The binder covered a mostly helical surface of a Fibrobacter tetratricopeptide repeat protein, where hydrophobic side chains and adjoining loops lay among charged residues.

Target sequence: MRITRNIVFALLLAISFASANEDLHIADSCYAARAVRAKGDKADAKNAKIMKESYKKAMEDSTVLEAATEGYVKTLYFCFRFVQFDEKKRQLHLDTLMDASRSAYEKFPQNKEIAHVYASTLSMWGSERNVLSSLKEGIAGKVRDVATAAEDWQILGRAHFVLPYVPFLLSWPDEKLADKYLNMALEQNRKDIYNYYFLADLRYDQGRYDDAMEFIVQGLDAGVRPGYILEDKRARWHLKELWKKIDYKHRDKLSPKHQEDGENIRKSIEALKAGNKKKK

Starting minibinder, 92 residues: MTYNELEEFLKNARRNKIKLSPDEIRKISRYLFTIFFNLIKIYEKGDGFDDLVPDSPEDEEKRKKRQEKLFLEALEELLELVREFVAVLRQQ

This is the structural model for those sequences.
């Protein structure tokens, strides 16, 4: 019998891998498959339940606590955005997401995935309150500070663009900084379709409709990532809605090139409608 | 000066019967008017918090009703601060 050091080493690696938290592995597999059996733009609630339960169980193991906590808050965030809830359950879920993401960020402030979820959740939480209450609680400042510390240029740039400038109350939103940070976010990740939408949205607000169309075309050409199916499809939906707004209100201001791009987008939308009718 | 700082200042002035100078009255009045004006602008445009993470679009009618509700709640909160200011002025 020739059992070599390599076979013993391979068995030790397999044992180490097998001794990794099983609930974490189940949860990670479910998370990777989170779009499976989606209906339209909504995730399957059964998969969502398995992900949440498995990550929460894995959090009982201190040896995987950070990874399990990251997965848990990412799952809650995904579920809030992509699972259908009635309004009462939606509000309860947002409360749970806020508590979990705040606690996770306090424990792991250097985890950029947790920071992204927390900053996003702060904004969604603020949107359920009147603007004075949100500003008095310092929600806008927390979004900025968390995004800055995590180097989350996407959130930071978007916050500078969409949050209101209010003299004496909220004075840091700055369109020039929004432009700077959103371009940095695109340079960080050209596959994240939201980066194209955020820049297109900024260009639209500036009345730069040809520039907005360039970002819309680039975002629609980026393709849907296998690991972000629902997220990228929603970002593509936002790009198409922005194009519809430009086409309806500002078509005459577009170059001939971008008018042609618009017609190609129209044909693509019509092709999708034909495919969806076949499925139904 | 933040909204919270002004709120605490007026509560303290009320509790301790502090008289406001004409300059203080002018500054606080400008502050309150500026906030009110910007609440109207936010009502017309939206507060931006729901746009940071763009989600599925709301029905336009539902969105308008939510924006109106939130605007009225913000205005009611501003009114509480105005009441504190008036209470301080009545002590003079």
């Amino acid at each position: 019998m020739r059992i070599t050091r390599n076979i013993v080493f391979a068995l030790l690696l397999a044992i180490s891998f097998a001794s990794a938290n099983e609930d974490l592995h189940i949860a990670d597999s479910c998370y990777a498959a989170r779009a499976v059996r989606a209906k339209g733009d909504k995730a399957d609630a059964k998969n969502a339940k398995i992900m949440k339960e498995s990550y929460k169980k894995a959090m009982e193991d201190s040896t995987v606590l950070e990874a399990a906590t990251e997965g848990y808050v990412k799952t809650l965030y995904f579920c809030f955005r992509f699972v259908q809830f009635d309004e009462k359950k939606r509000q309860l879920h947002l409360d749970t997401l806020m508590d979990a993401s705040r606690s996770a960020y306090e424990k792991f402030p250097q985890n950029k995935e947790i920071a992204h979820v927390y900053a996003s959740t702060l904004s969604m939480w603020g949107s359920e309150r009147n603007v004075l209450s949100s500003l008095k609680e310092g929600i806008a400042g927390k979004v900025r500070d968390v995004a800055t510390a995590a180097e989350d240029w996407q959130i930071l740039g978007r916050a500078h663009f969409v949050l209101p400038y209010v003299p004496f109350l909220l004075s840091w939103p700055d369109e020039k900084l929004a432009d700077k940070y959103l371009n940095m976010a695109l340079e960080q990740n050209r596959k994240d379709i939201y980066n194209y939408y955020f820049l297109a949205d900024l260009r639209y607000d500036q009345g730069r409709y040809d520039d907005a169309m360039e970002f819309i075309v680039q975002g629609l050409d980026a393709g849907v990532r296998p690991g972000y199916i629902l997220e990228d499809k929603r970002a593509r939906w936002h790009l198409k809605e922005l194009w519809k707004k430009i086409d309806y209100k500002h078509r005459d201001k577009l170059s001939p090139k971008h008018q042609e791009d618009g017609e190609n987008i129209r044909k693509s939308i019509e092709a999708l409608k034909a495919g969806n009718k076949k499925k139904k | 000066m933040t909204y919270n700082e002004l709120e605490e200042f007026l509560k303290n002035a009320r509790r301790n019967k502090i008289k406001l100078s004409p300059d203080e009255i002018r500054k606080i009045s400008r502050y309150l008017f500026t906030i009110f004006f910007n609440l109207i602008k936010i009502y017309e445009k939206g507060d931006g918090f729901d746009d940071l993470v763009p989600d599925s679009p709301e029905d336009e009618e539902k969105r308008k009703k939510r924006q109106e509700k939130l605007f009225l709640e913000a205005l009611e909160e501003l009114l509480e601060l105005v009441r504190e200011f008036v209470a301080v002025l009545r002590q003079q």

All structures and binding effects here came from computation rather than experiment. Each round altered the best design so far, called the parent. Substitutions were always in the binder, and the partners they contacted belong to the target.

## Round 1

T34Y, G48W, E73S and A74Y made the design far less likely to bind, by the model. No reliable pose emerged. Originally, Thr34 lay against Pro167 and Phe168, Gly48 grazed Val162 and Leu163, and Glu73 and Ala74 touched Asn130. Three new aromatic side chains may have crowded the interface.

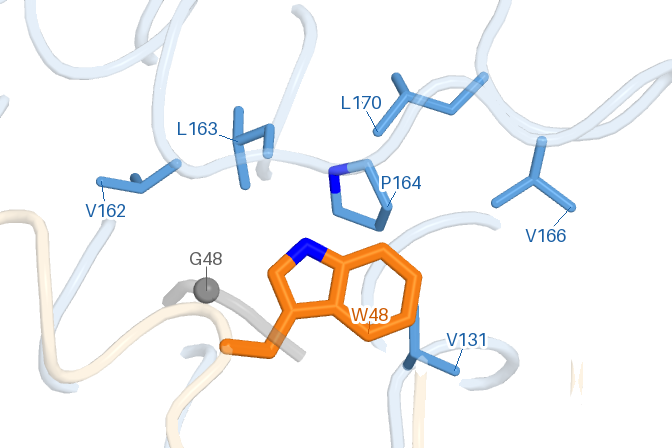
G48W near target Val162, Leu163 and Pro164, with the old side chain in gray, the new in orange and target residues in blue. The close-ups each come from a single predicted structure, whose polar contacts are dashed; the description keeps to bonds found in a majority of the models.

## Round 2

P54V, S56V and L70Q were expected to reduce affinity. Val54 kept proline's contacts with Tyr197, Phe198 and His238 and added a backbone hydrogen bond, but lost Tyr194. Val56 remained peripheral, while Gln70 traded packing on Glu128 for a hydrogen bond to the Ser127 backbone. Binder Phe49 lost its bond to Ser123, perhaps because removing proline loosened the neighboring loop.

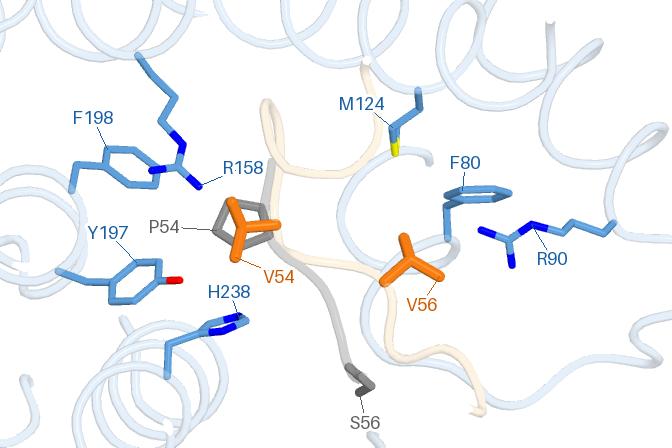
P54V and S56V with target Arg90, Tyr197, Phe198 and His238.

## Round 3

With Y3W, D47N, R66K and E77M, the design came out ahead in the prediction and became the parent. Trp3 and Asn47 kept their predecessors' contacts. Lys66 exchanged a hydrogen bond to Ser127 for a salt bridge with Glu128, despite the like charge of nearby Arg90. Met77 gave up polar bonds to Asn130 and Lys136 and packed against Leu132 and Ser133. Binder Ile35 also reached Leu132, suggesting that this exposed leucine suited nonpolar cover.

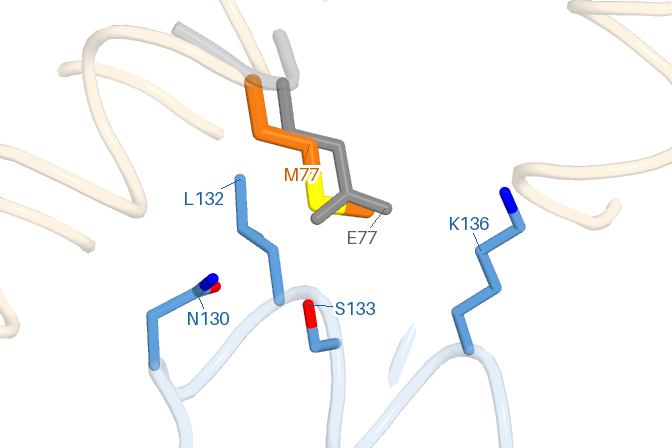
E77M beside target Asn130, Leu132, Ser133 and Lys136.

## Round 4

E7K, L52P, D55E and E73A gave what was expected to be a weaker binder. The pose shifted, and charge reversal at position 7 removed a salt bridge with Lys136. Leu52 had nestled among Ser123, Ile155, Arg158 and Ala159, whereas proline reached only His238. Glu55 found no steady partner, and Ala73 still touched Asn130.

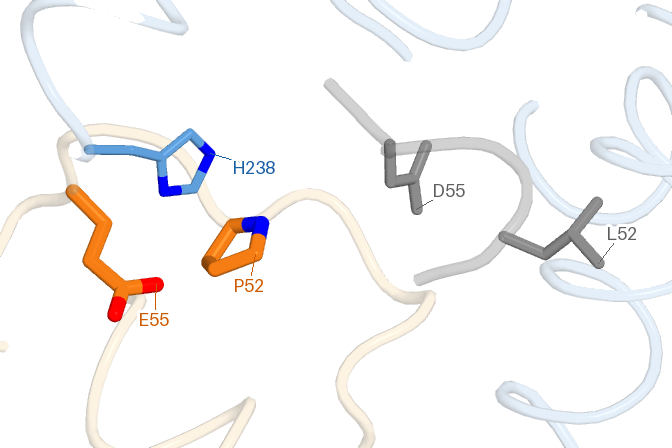
L52P and D55E near target His238, with the old binder overlaid on the new pose.

## Round 5

N38W, F49H and L52E were predicted to be very harmful. Phe49 had filled a pocket lined by Gly126, Leu135, Ile139, Ala140 and Leu163, which the more polar histidine abandoned as the pose moved. Glu52 left leucine's site for a salt bridge with Arg81. Trp38 broadened the packing around Val166, evidently too little to offset the hydrophobic contacts lost.

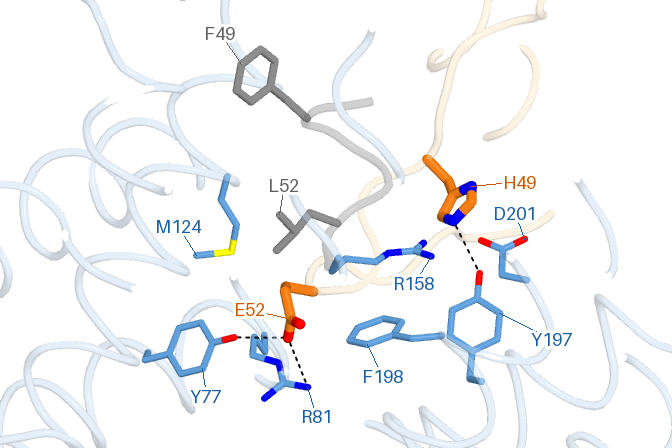
F49H and L52E with target Arg81, Met124, Arg158 and Asp201, the old binder superimposed on the new pose.

## Round 6

Y31D and L70Q were expected to enhance affinity and were carried forward. Asp31 touched Pro167 as well as tyrosine's partner, Phe168. Binder Met1, Trp3 and Leu6 gained contacts with Phe168, possibly using room the tyrosine had vacated. Gln70 again left Glu128 and bonded to the Ser127 backbone, so it was probably not the main liability in round 2.

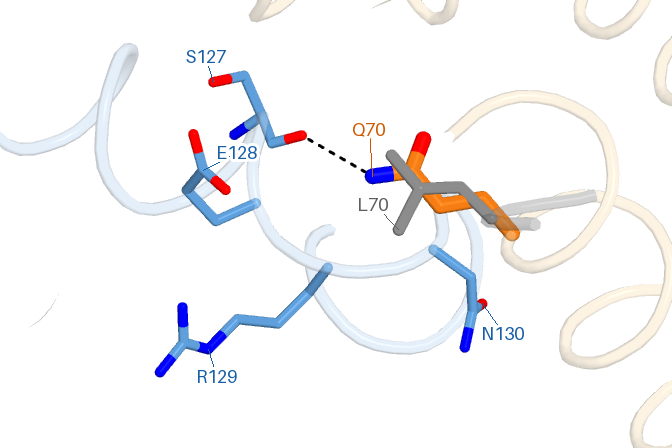
L70Q alongside target Ser127, Glu128, Arg129 and Asn130.

## Round 7

The prediction put N38D, D51Q, K62V and M77E far behind the parent. Asp38 lost asparagine's hydrogen bond to the Tyr165 backbone, plausibly because a carboxylate cannot donate one. Gln51 and Val62 dropped salt bridges with Arg158 and Glu87, respectively. Glu77 regained its bonds to Asn130 and Lys136, but these did not rescue the combination.

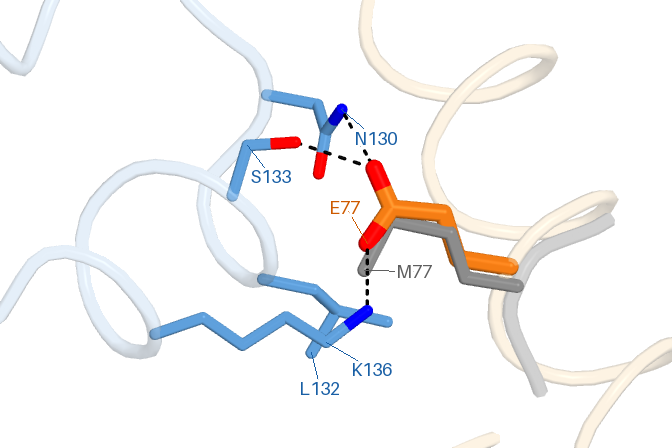
M77E with target Asn130, Leu132, Ser133 and Lys136.

## Round 8

D51I, S56V and L78Y were predicted to be harmless but no improvement, so the parent stayed. Ile51 kept the backbone bond to Arg158, shedding both the salt bridge and an unfavorable closeness to Asp201, changes that may have canceled. Val56 packed on Arg234 and Trp237, while Tyr78, like leucine, only brushed Leu132.

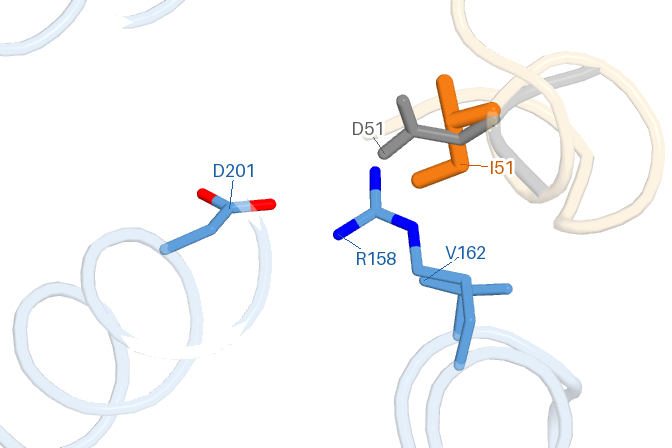
D51I near target Arg158, Val162 and Asp201.

## Round 9

Pairing D51I with V53A left predicted affinity about level, and neither was kept. Ile51 now reached Ser123, Val143, Ile155 and Ala159, while binder Leu52 lost contact with Ser123 and Arg158. Ala53 moved from Arg81, Ser120 and Met124 toward Tyr194 and His238. The segment seemed to have swapped one packing arrangement for a comparable one.

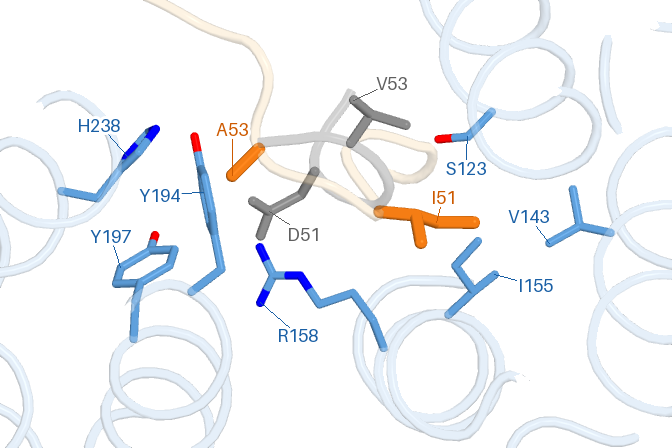
D51I and V53A with target Ser123, Ile155, Arg158 and His238, the old binder laid over the new pose.

## Round 10

G48P, S56V and K62A yielded a new parent, more likely to bind by the model. Where glycine had made scant contact, Pro48 packed against Val131, Leu163 and Pro164, and its ring may have stiffened the backbone beside binder Phe49. Val56 lay on Arg234 and Trp237, as in the neutral round 8. Ala62 lost the Glu87 salt bridge, which therefore appeared dispensable.

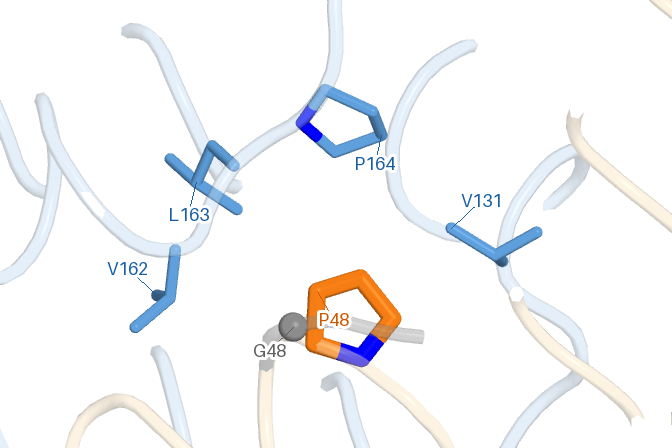
G48P beside target Val131, Val162, Leu163 and Pro164.

## Round 11

M1K, N47K, D55F and E73D were expected to reduce affinity sharply. Lys1 largely lost methionine's hold on Phe168, and Lys47 lost asparagine's contacts with Ser127 and the Arg129 backbone. Phe55 forfeited the Arg234 salt bridge with little packing in return, while Asp73 stayed on Asn130. Added positive charge may also have suited this arginine-bearing surface poorly.

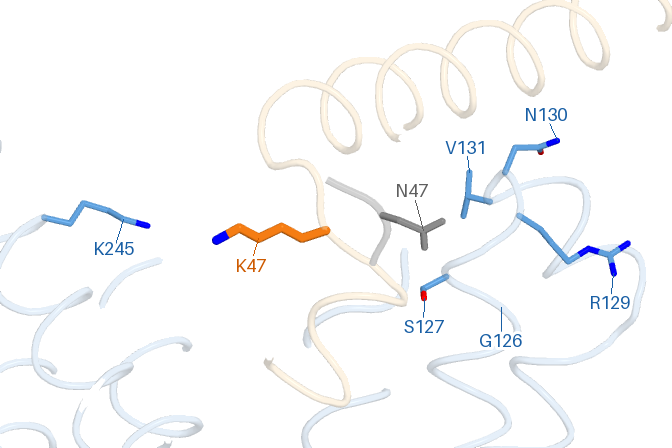
N47K near target Ser127, Arg129, Asn130 and Val131.

## Round 12

L39M, D51E and A74D came out roughly even in the prediction and were not retained. Met39 stayed on Leu132, and Glu51 formed a salt bridge with Arg158. Asp74 added hydrogen bonds to Asn130 and the backbones of Val131 and Leu132. The cost of stripping water from a carboxylate may have offset these gains.

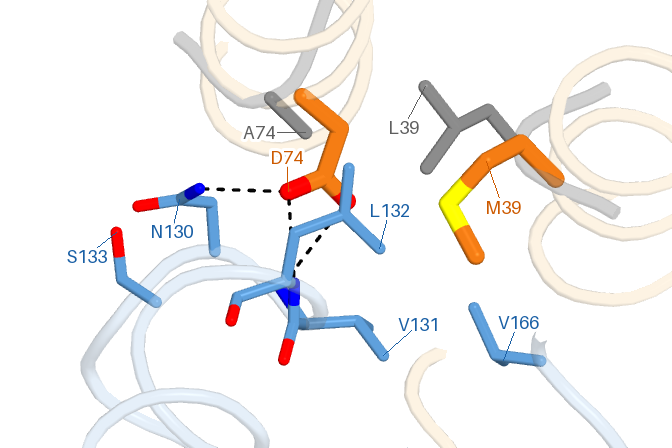
A74D and L39M around target Asn130, Val131 and Leu132.

## Round 13

The variant carrying M1V, T2F and E58L was expected to be a weaker binder. The shorter Val1 slipped back from Phe168, although Phe2 gained packing and a backbone hydrogen bond there. Leu58 gave up the salt bridge to target Lys42, and its charged surroundings probably offered little to a hydrophobic side chain.

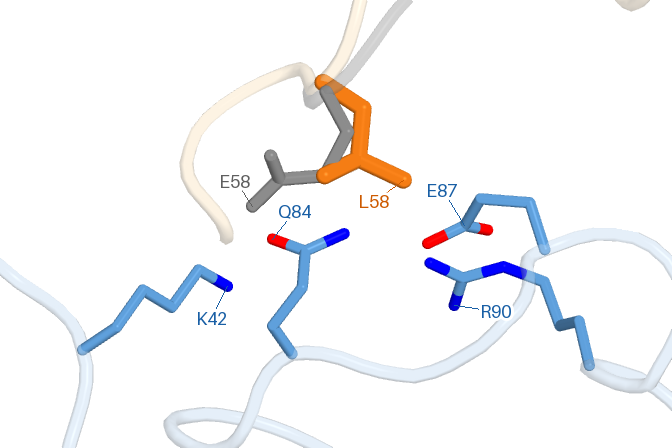
E58L with target Lys42, Gln84, Glu87 and Arg90.

## Round 14

M1Q, F49M, E58N and K66R were predicted to be harmful. Gln1 scarcely reached Phe168. Met49 stayed in the pocket but lost phenylalanine's contacts with Gly126, Ser134, Leu135 and Leu163. Asn58 traded the Lys42 salt bridge for hydrogen bonds around Gln84, and Arg66 added a bridge to Glu87. These polar gains apparently could not repay the lost packing.

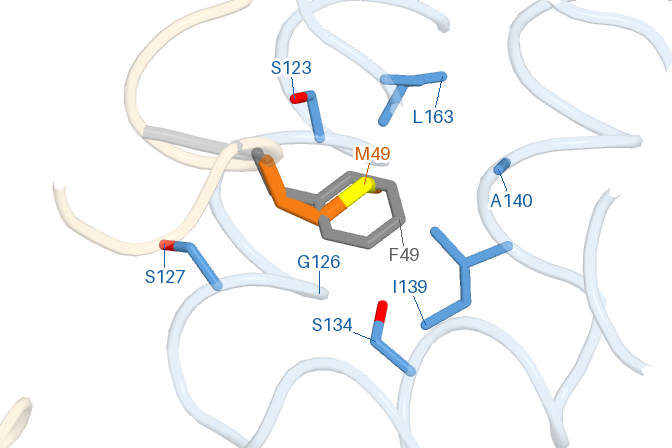
F49M among target Ser123, Gly126, Ile139, Ala140 and Leu163.

## What the target wants

The best design came from round 10 and was predicted to bind far better than the start, with a confidently modelled interface. It carried Y3W, Y31D, D47N, G48P, S56V, K62A, R66K, L70Q and E77M.

Final sequence: MTWNELEEFLKNARRNKIKLSPDEIRKISRDLFTIFFNLIKIYEKGNPFDDLVPDVPEDEEARKKKQEKQFLEALEMLLELVREFVAVLRQQ

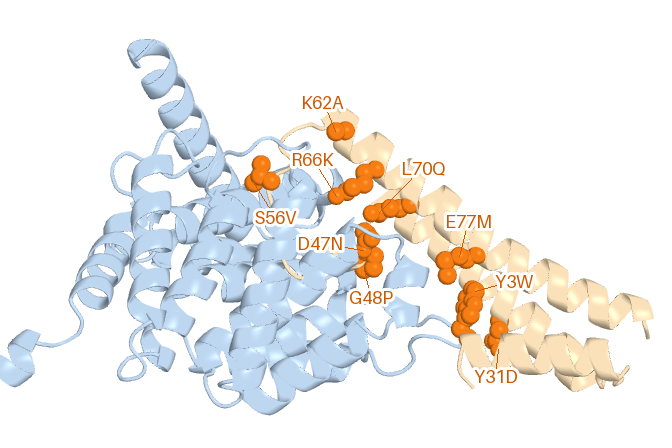
The final complex, with the target pale blue, the binder pale orange and side chains that differ from the start as orange spheres.

Because substitutions came in groups, individual preferences remain inferences. The predictions favored a hydrophobic center: binder Phe49 in the pocket by Leu135 and Ile139, flanked by Pro48 and Leu52, with Pro54 against Tyr197 and Phe198. They also favored nonpolar cover from Met1 on Phe168 and from Trp3 and Met77 on Leu132.

Around this, they favored amides at binder positions 38, 47 and 70 to bond with the target's backbone, and acids at 55 and 58 facing Arg234 and Lys42. Position 51 tolerated isoleucine or glutamate. They argued against replacing Phe49 or Leu52, adding several bulky aromatics at once, or giving up close packing for extra salt bridges.